The target was RNA 2',3'-cyclic phosphodiesterase from Paenibacillus.

Target sequence: MSTDRLFIAIPFNTAERSFLQREMDELRASRSFRKWVHPEDLHITLCFLGDTDPQTAEQVKSSLTSLTKPIRPFRLQFGGLGTFGKPDAPSILWKGLSGQMEPLRQLQAHIVQAMEPLGFQPENRPYRPHITLAKKYTGEAPYTVAPLQDIEGSNGEPASWTVDRIVLFRTHMYRQPMYETIGIYPLEGSL

Starting minibinder: SDESLTEKNLLIDYAYFAGMQKLKKEGSEGLSEKEKRAKIDEYVKKEIQNYPEAAKYYYKSLQ

Computed backbone of the complex, before any changes:
């Protein structure tokens, strides 16, 4: 039996994708990266599973179905920009998060705990929530943080949205966009 | 290792993108899907060497 490369994430709706696309277009005008993430591939990773056989994948889906029912939807906001890798030539450009961060961390911790008995070893590192925007800096000058125009409503507040579901993604290594939704798990907790 | 599992997997995904981009530049007319993937895999192995911790994780995952 073949395996699928899986991970669990928060997806975006059209409004969030459009906001991020506008910001990526602004950044692309002044910062060179080899790959800019396709709008359909934008997400917030919660738990990477890796190569997963079909029987384990069914156990994952069953666990997520149960896990998310009591969890309340919560609100996030977009944060500032950051990088991974070498500061002058980053490997990853990402958008940070703010808003109701404690529900986000609790959701992530619950998922990690639920996946452990299915054979997925937790990491010892702190969870660092982010949205990957681009990969592999290719500018000739050292990377510097780009000044961004605020691309949000007239009230000047950071763009915000409700997280009301998580997804199970399958990665297609030989395709762009890469990620296929293979499960959707609503957060159905009541206020 | 200093890199998280998320960072390692982001770099592996990038290496496959870079490999596909290289194959597109070189041309793939007349290649079967199996042959295209074999060439992409060769390019991935070269690209991932730029990220030693991700490379170690990648090769372990192939076993």
């Amino acid at each position: 039996m073949s395996t699928d490369r899986l991970f669990i994430a928060i997806p975006f709706n059209t409004a969030e994708r459009s906001f991020l696309q506008r910001e990526m277009d602004e950044l692309r005008a002044s910062r060179s990266f080899r790959k800019w993430v396709h709008p359909e591939d934008l997400h917030i990773t919660l738990c990477f599973l890796g190569d997963t056989d079909p029987q384990t994948a069914e156990q994952v889906k069953s666990s997520l179905t149960s896990l998310t029912k009591p969890i309340r939807p919560f609100r996030l906001q977009f944060g500032g920009l950051g990088t991974f890798g070498k500061p002058d030539a980053p490997s990853i450009l990402w958008k940070g998060l703010s808003g109701q961060m404690e529900p986000l961390r609790q959701l992530q911790a619950h998922i990690v705990q639920a996946m452990e008995p299915l054979g997925f070893q937790p990491e010892n590192r702190p969870y660092r929530p982010h949205i990957t925007l681009a990969k592999k800096y290719t500018g000739e000058a050292p990377y510097t943080v780009a000044p961004l125009q605020d691309i949000e409503g007239s009230n000047g507040e950071p763009a915000s949205w409700t997280v009301d579901r998580i997804v199970l993604f399958r990665t297609h290594m030989y395709r762009q966009p890469m990620y296929e939704t293979i499960g959707i798990y609503p957060l159905e907790g009541s206020l | 290792s200093d890199e998280s599992l998320t960072e390692k997997n982001l770099l592996i995904d990038y290496a496959y993108f870079a490999g596909m981009q290289k194959l597109k530049k070189e041309g793939s007319e007349g290649l079967s899907e199996k042959e295209k993937r074999a060439k992409i895999d060769e390019y991935v192995k070269k690209e991932i060497q730029n990220y030693p911790e991700a490379a170690k994780y990648y090769y372990k995952s192939l076993q």

All structures and binding outcomes here were computed predictions, not laboratory measurements.

## Candidate 1: E3D+Y16I

E3D+Y16I came out far behind the starting design in the prediction. The binder's loop residue Glu3 had only grazed target Arg125, whereas Tyr16, on helix 1, had rested against target Met173 and Tyr174. Losing that broad ring may have been the costlier change, but the candidate could not be placed reliably.

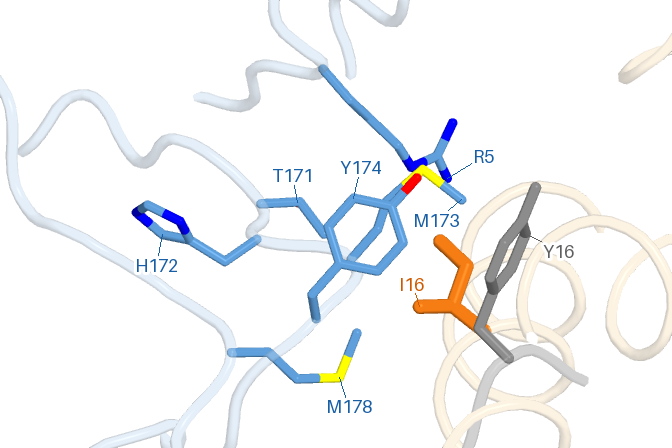
Y16I near target Met173 and Tyr174, with the old side chain gray, the new one orange and target residues blue. In every panel, a dashed line is a polar contact in that particular model; some don't hold up in repeat predictions, and the text doesn't count them.

## Candidate 2: E3M+T6V

Predicted affinity was higher with E3M+T6V, which became the baseline. Before and after, binder position 3 merely brushed target Arg125, and position 6 skimmed target Thr45, Glu123 and His130. Valine replaces threonine's hydroxyl with a methyl, but the contacts did not explain the gain.

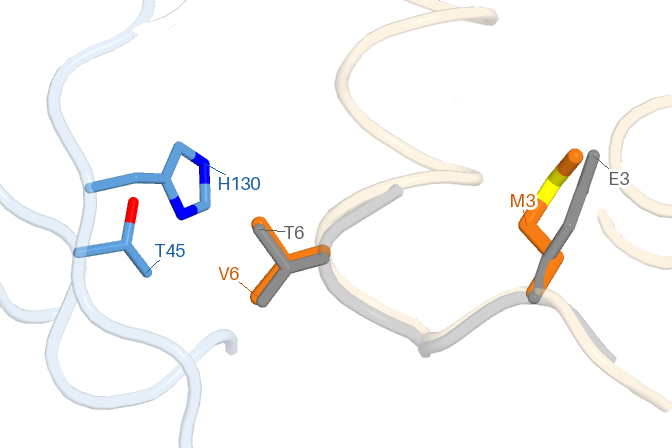
T6V and E3M, shown with target Thr45 and His130.

## Candidate 3: E29K+Y59L

E29K+Y59L left predicted affinity about level, so the baseline stayed. Neither binder position, one in a loop and the other on helix 3, touched the target consistently in either form. Binder Leu10 stopped packing against target Lys135, at no evident net cost.

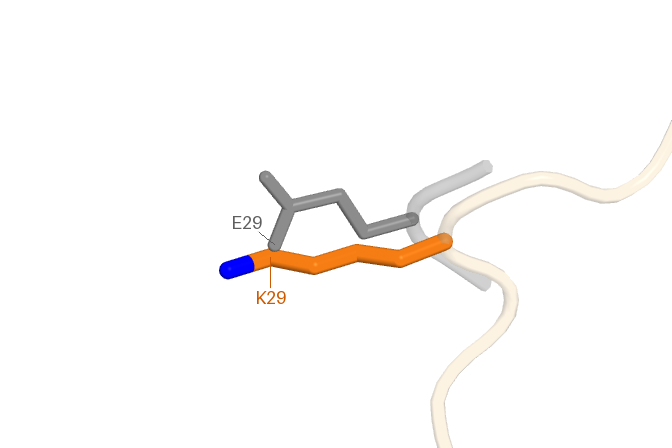
E29K, with no target residue near enough to draw.

## Candidate 4: Y16D+F17Y

With Y16D+F17Y, predicted affinity was far lower, and no dependable binding mode emerged. Aspartate put a short, charged group where the binder's ring had met target Met173 and Tyr174, probably a poor match. Tyrosine also added a hydroxyl to binder Phe17, which had lain against target Arg34, Lys35 and Gln176, so either change could have been responsible.

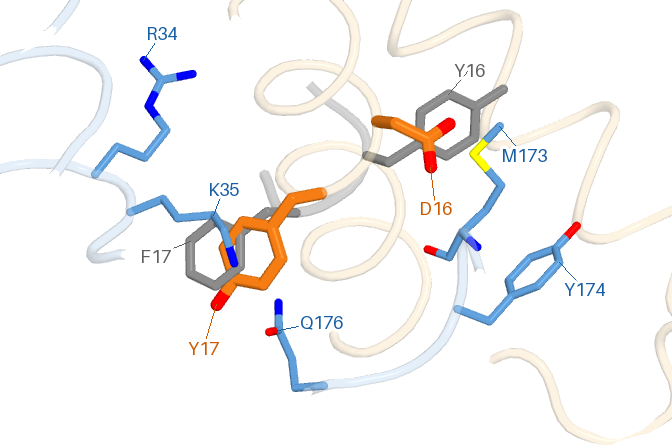
Y16D and F17Y beside target Arg34, Lys35, Met173, Tyr174 and Gln176.

## Candidate 5: Y14H+F17W

Y14H+F17W fell far behind in the prediction. The binder's His14 still touched target Arg34, Lys135 and Lys136, but lacked tyrosine's hydrogen bond to Arg34 and its contact with Lys35. Binder Trp17 kept phenylalanine's partners. That suggested histidine was too short, although tryptophan's bulk may also have hurt.

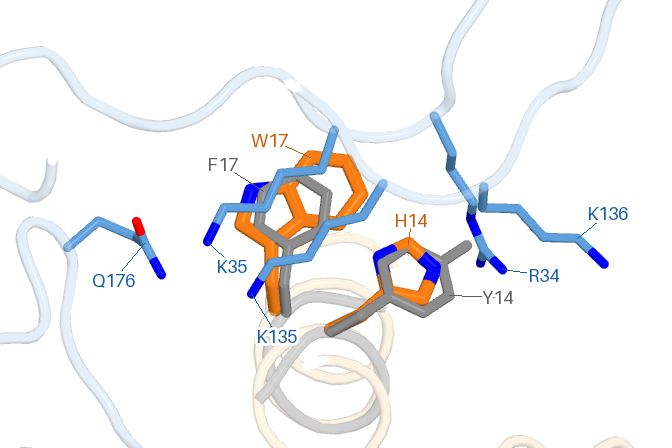
Y14H and F17W among target Arg34, Lys35, Lys135, Lys136 and Gln176.

## Candidate 6: N9V+L10N+D13V

The prediction put N9V+L10N+D13V far behind, without a trustworthy placement. In the baseline, Asn9 had hydrogen-bonded to target Arg5, and Leu10 had sat against target Ile92, Thr132 and Lys135. Binder Asp13 had formed a salt bridge with target Arg5 and a hydrogen bond with Tyr179. Valine side chains can make neither kind of bond, which plausibly contributed.

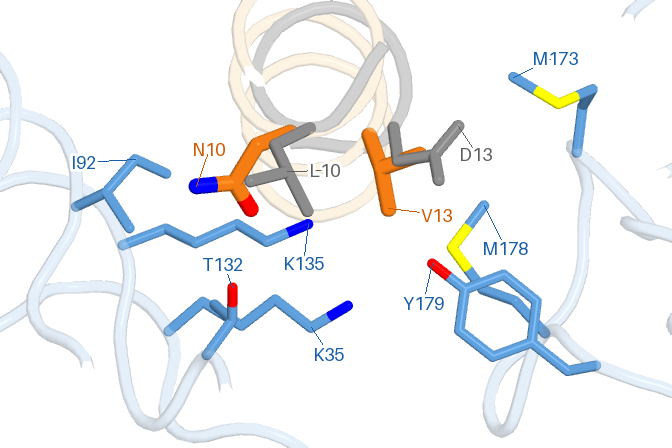
D13V and L10N laid onto the earlier design's pose, near target Ile92, Thr132, Lys135 and Tyr179.

## Candidate 7: E7Y+L11F+F17H

Predicted affinity dropped sharply for E7Y+L11F+F17H. Larger rings replaced binder Glu7, which had touched target Phe84, and binder Leu11, at the fringe of target Ser91 and Ile92. The binder's Phe17 gave way to a smaller, more polar ring. The modelled complex was too uncertain to show which change mattered.

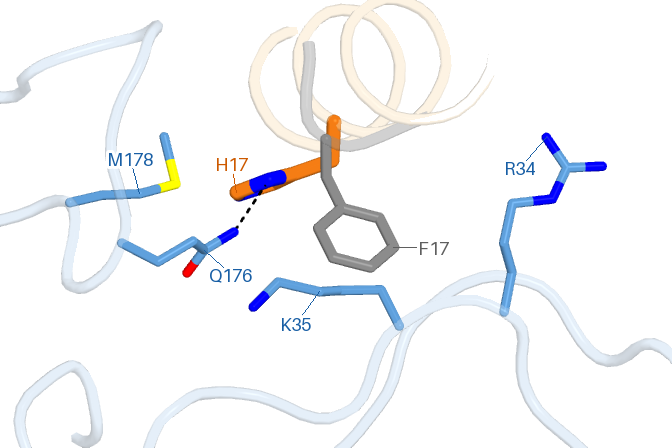
F17H near target Arg34, Lys35, Gln176 and Met178.

## Candidate 8: N9S+L10E+Y59L

N9S+L10E+Y59L came out ahead in the prediction, and all three changes joined the baseline. Binder Glu10 preserved leucine's packing against target Ile92 and Thr132 while adding hydrogen bonds to His130 and Thr132. Its carbon stem and polar tip seemed to suit this mixed surface.

Binder Ser9 stayed against target Phe48 and bonded to Arg5 through its backbone instead of its side chain. The binder's Val6 and Leu11 also settled onto target Thr45 and Ile92, respectively. Binder Leu59 made no lasting contact, so the helix 1 changes were the likelier contributors, though neither was tested alone.

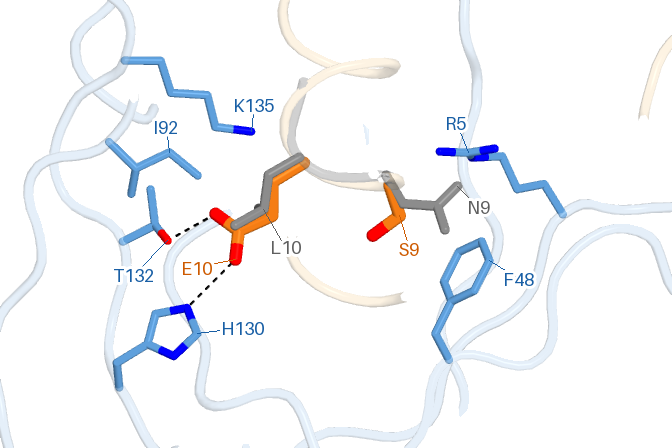
L10E and N9S with target Arg5, Phe48, Ile92, His130 and Thr132.

## Candidate 9: M3F+Y16A+S61A

M3F+Y16A+S61A had lower predicted affinity than the new baseline. Binder Phe3 reached target Phe84 and Gly85, binder Glu7 gained a salt bridge to target Arg128, and position 61 remained peripheral. However, the binder's Ala16 held only target Met173 and lost Tyr174, which may have outweighed those gains.

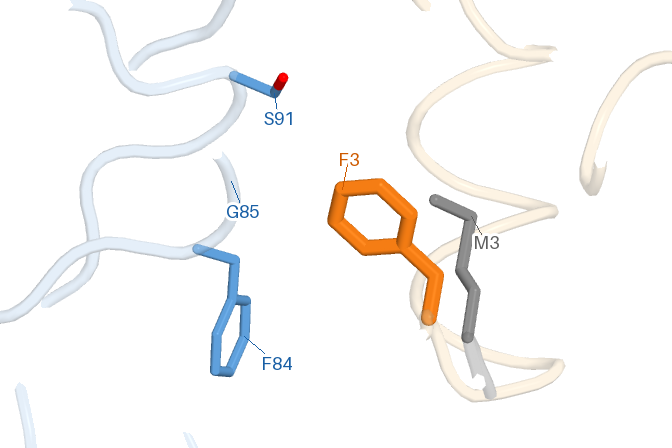
M3F beside target Phe84, Gly85 and Ser91.

## Candidate 10: S4W+D13I+F17Y

S4W+D13I+F17Y landed far behind in the prediction. Binder Trp4 spread over target Glu123, Arg125 and Arg128, where serine had made little contact, and binder Tyr17 retained phenylalanine's neighbours. Binder Ile13 touched target Met173 and Met178 but gave up the bonds to Arg5 and Tyr179. The binder's Glu10 also traded its bond with target His130 for a salt bridge with Lys135. Extra contact apparently could not replace the original polar network.

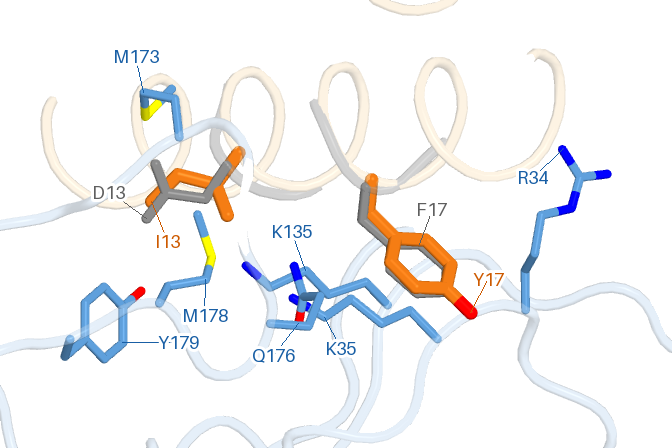
D13I and F17Y near target Arg34, Lys35, Met173, Met178 and Tyr179.

## Candidate 11: E10Q+D13V+R37K

Predicted affinity was lower for E10Q+D13V+R37K. Binder Gln10 lost glutamate's hydrogen bonds to target His130 and Thr132, while binder Val13 lay against target Met173 and Met178 without bonding to Arg5 or Tyr179. On helix 2, Lys37 maintained arginine's contact with target Tyr174, making the loss of the acids the more likely cause.

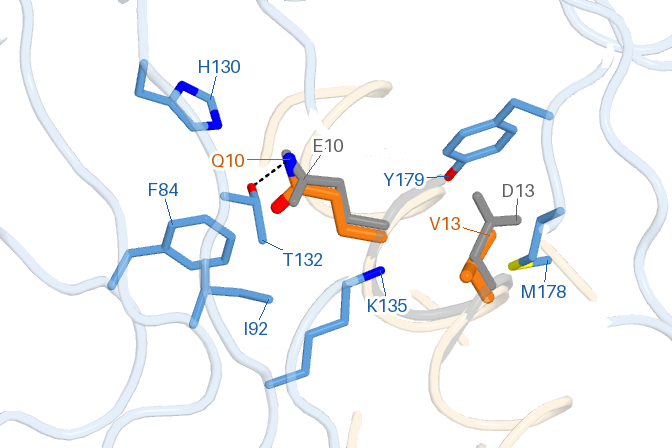
E10Q and D13V with target His130, Thr132, Lys135, Met178 and Tyr179.

## Candidate 12: M3E+Y14W

M3E+Y14W trailed far behind the baseline in the prediction. Binder position 3 still hardly reached target Arg125. Binder Trp14 covered the same target residues as tyrosine but lacked the hydrogen bond to Arg34, and binder Leu11 slipped off target Ile92. As with histidine, the result hinted that a ring alone was insufficient at position 14.

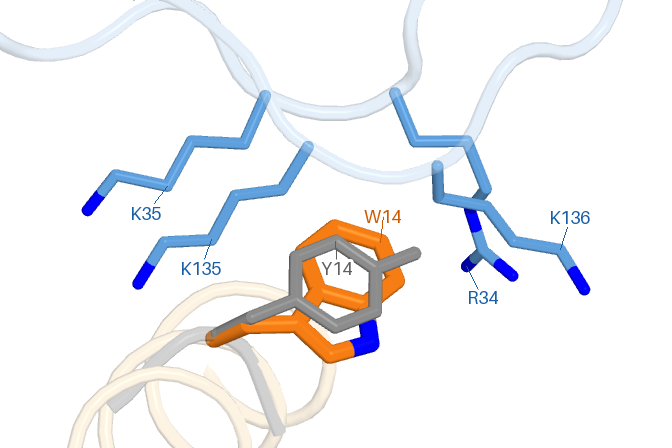
Y14W among target Arg34, Lys35, Lys135 and Lys136.

## Candidate 13: D13E+Y14R+Y51L

D13E+Y14R+Y51L gave much lower predicted affinity. Binder Glu13 kept the bond to target Tyr179 but paired with Lys135 instead of Arg5, perhaps because of its extra length. Binder Arg14 retained only target Lys136, consistent with a positive charge being unwelcome in that basic patch. In a binder loop, Leu51 lost tyrosine's faint contact with the target.

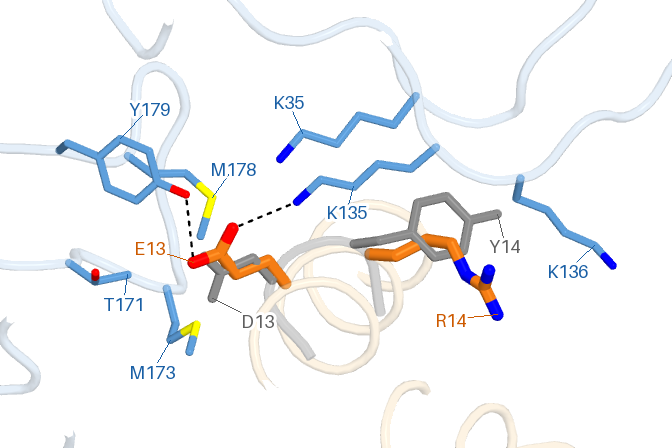
D13E and Y14R near target Lys35, Lys135, Lys136 and Tyr179.

## Candidate 14: L5M+F17M+E47V

L5M+F17M+E47V came out behind in the prediction. Binder Met5 reproduced leucine's contacts with target Phe48 and Glu123. Binder Met17 lost target Arg34 and picked up Met178, while Val47, on helix 2, lost a glancing contact with the same arginine. A flat ring at position 17 may support arginine better than a flexible chain does.

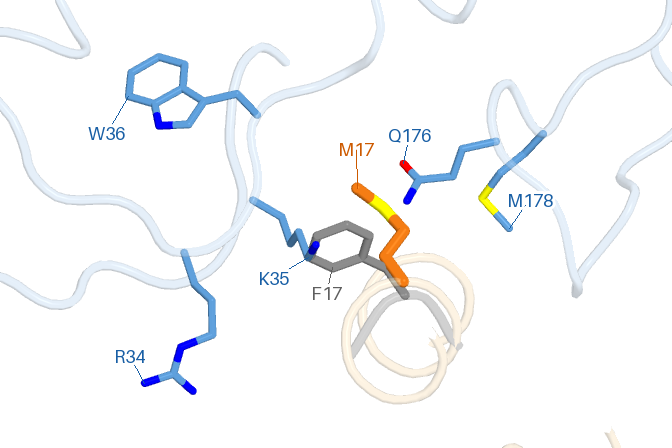
F17M beside target Arg34, Lys35, Gln176 and Met178.

## Candidate 15: V6E+E10D+D13N

For V6E+E10D+D13N, predicted affinity was far lower. Binder Glu6 added a hydrogen bond to target Thr45. Binder Asp10 paired with target Lys135 but left Ile92, His130 and Thr132, presumably lacking glutamate's reach. The binder's neutral Asn13 kept target Met178 but lost its bonds to Arg5 and Tyr179.

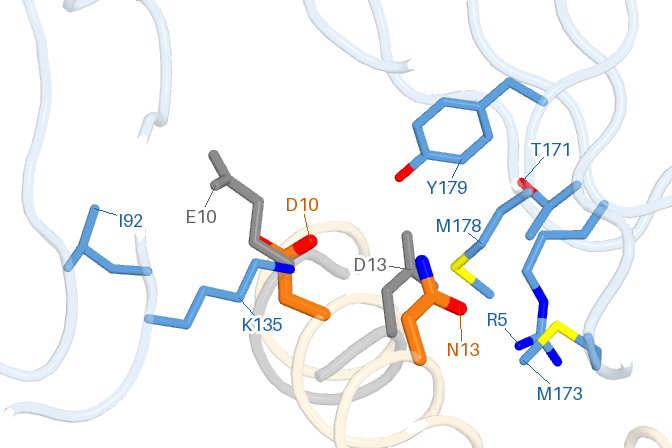
D13N and E10D with target Arg5, Ile92, Lys135, Met178 and Tyr179.

## The resulting design

Candidate 8 was the best overall, carrying E3M+T6V+N9S+L10E+Y59L. It came out far ahead of the start in the prediction, with a confidently modelled interface.

Final sequence: SDMSLVEKSELIDYAYFAGMQKLKKEGSEGLSEKEKRAKIDEYVKKEIQNYPEAAKYYLKSLQ

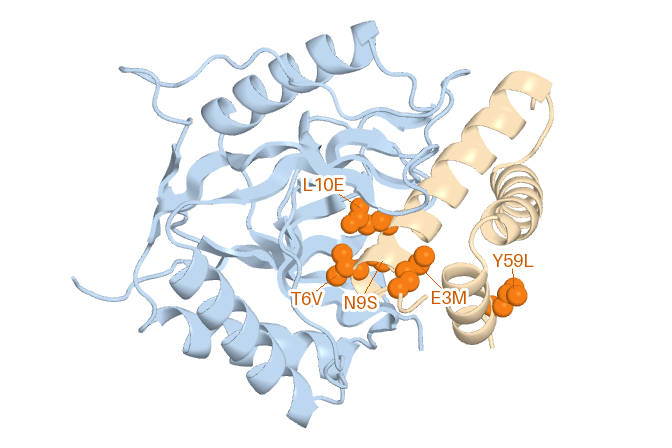
The final complex, with the target pale blue, the binder pale orange and side chains that differ from the start as orange spheres.

## What the predictions favored

Binder helix 1 carried most of the interface. Because changes always came in groups, the preferences at each position are inferences.

The predictions favored two acids of specific length: binder Glu10 to reach target His130 and Thr132, and binder Asp13 to link target Arg5 and Tyr179. They also favored three binder rings: Tyr14 hydrogen-bonding to target Arg34, Tyr16 against target Met173 and Tyr174, and Phe17 against target Arg34, Lys35 and Gln176. Around these, binder Leu5 and Ser9 covered target Phe48, while binder Met20, Arg37, Ile40 and Asp41 surrounded target Tyr174.

The changes to avoid in the binder were shortening or neutralizing Glu10, lengthening or neutralizing Asp13, and replacing any of the three rings, even with another aromatic at 14 or 17. Added contacts from the binder's N-terminal loop did not rescue predicted affinity when this core was disturbed.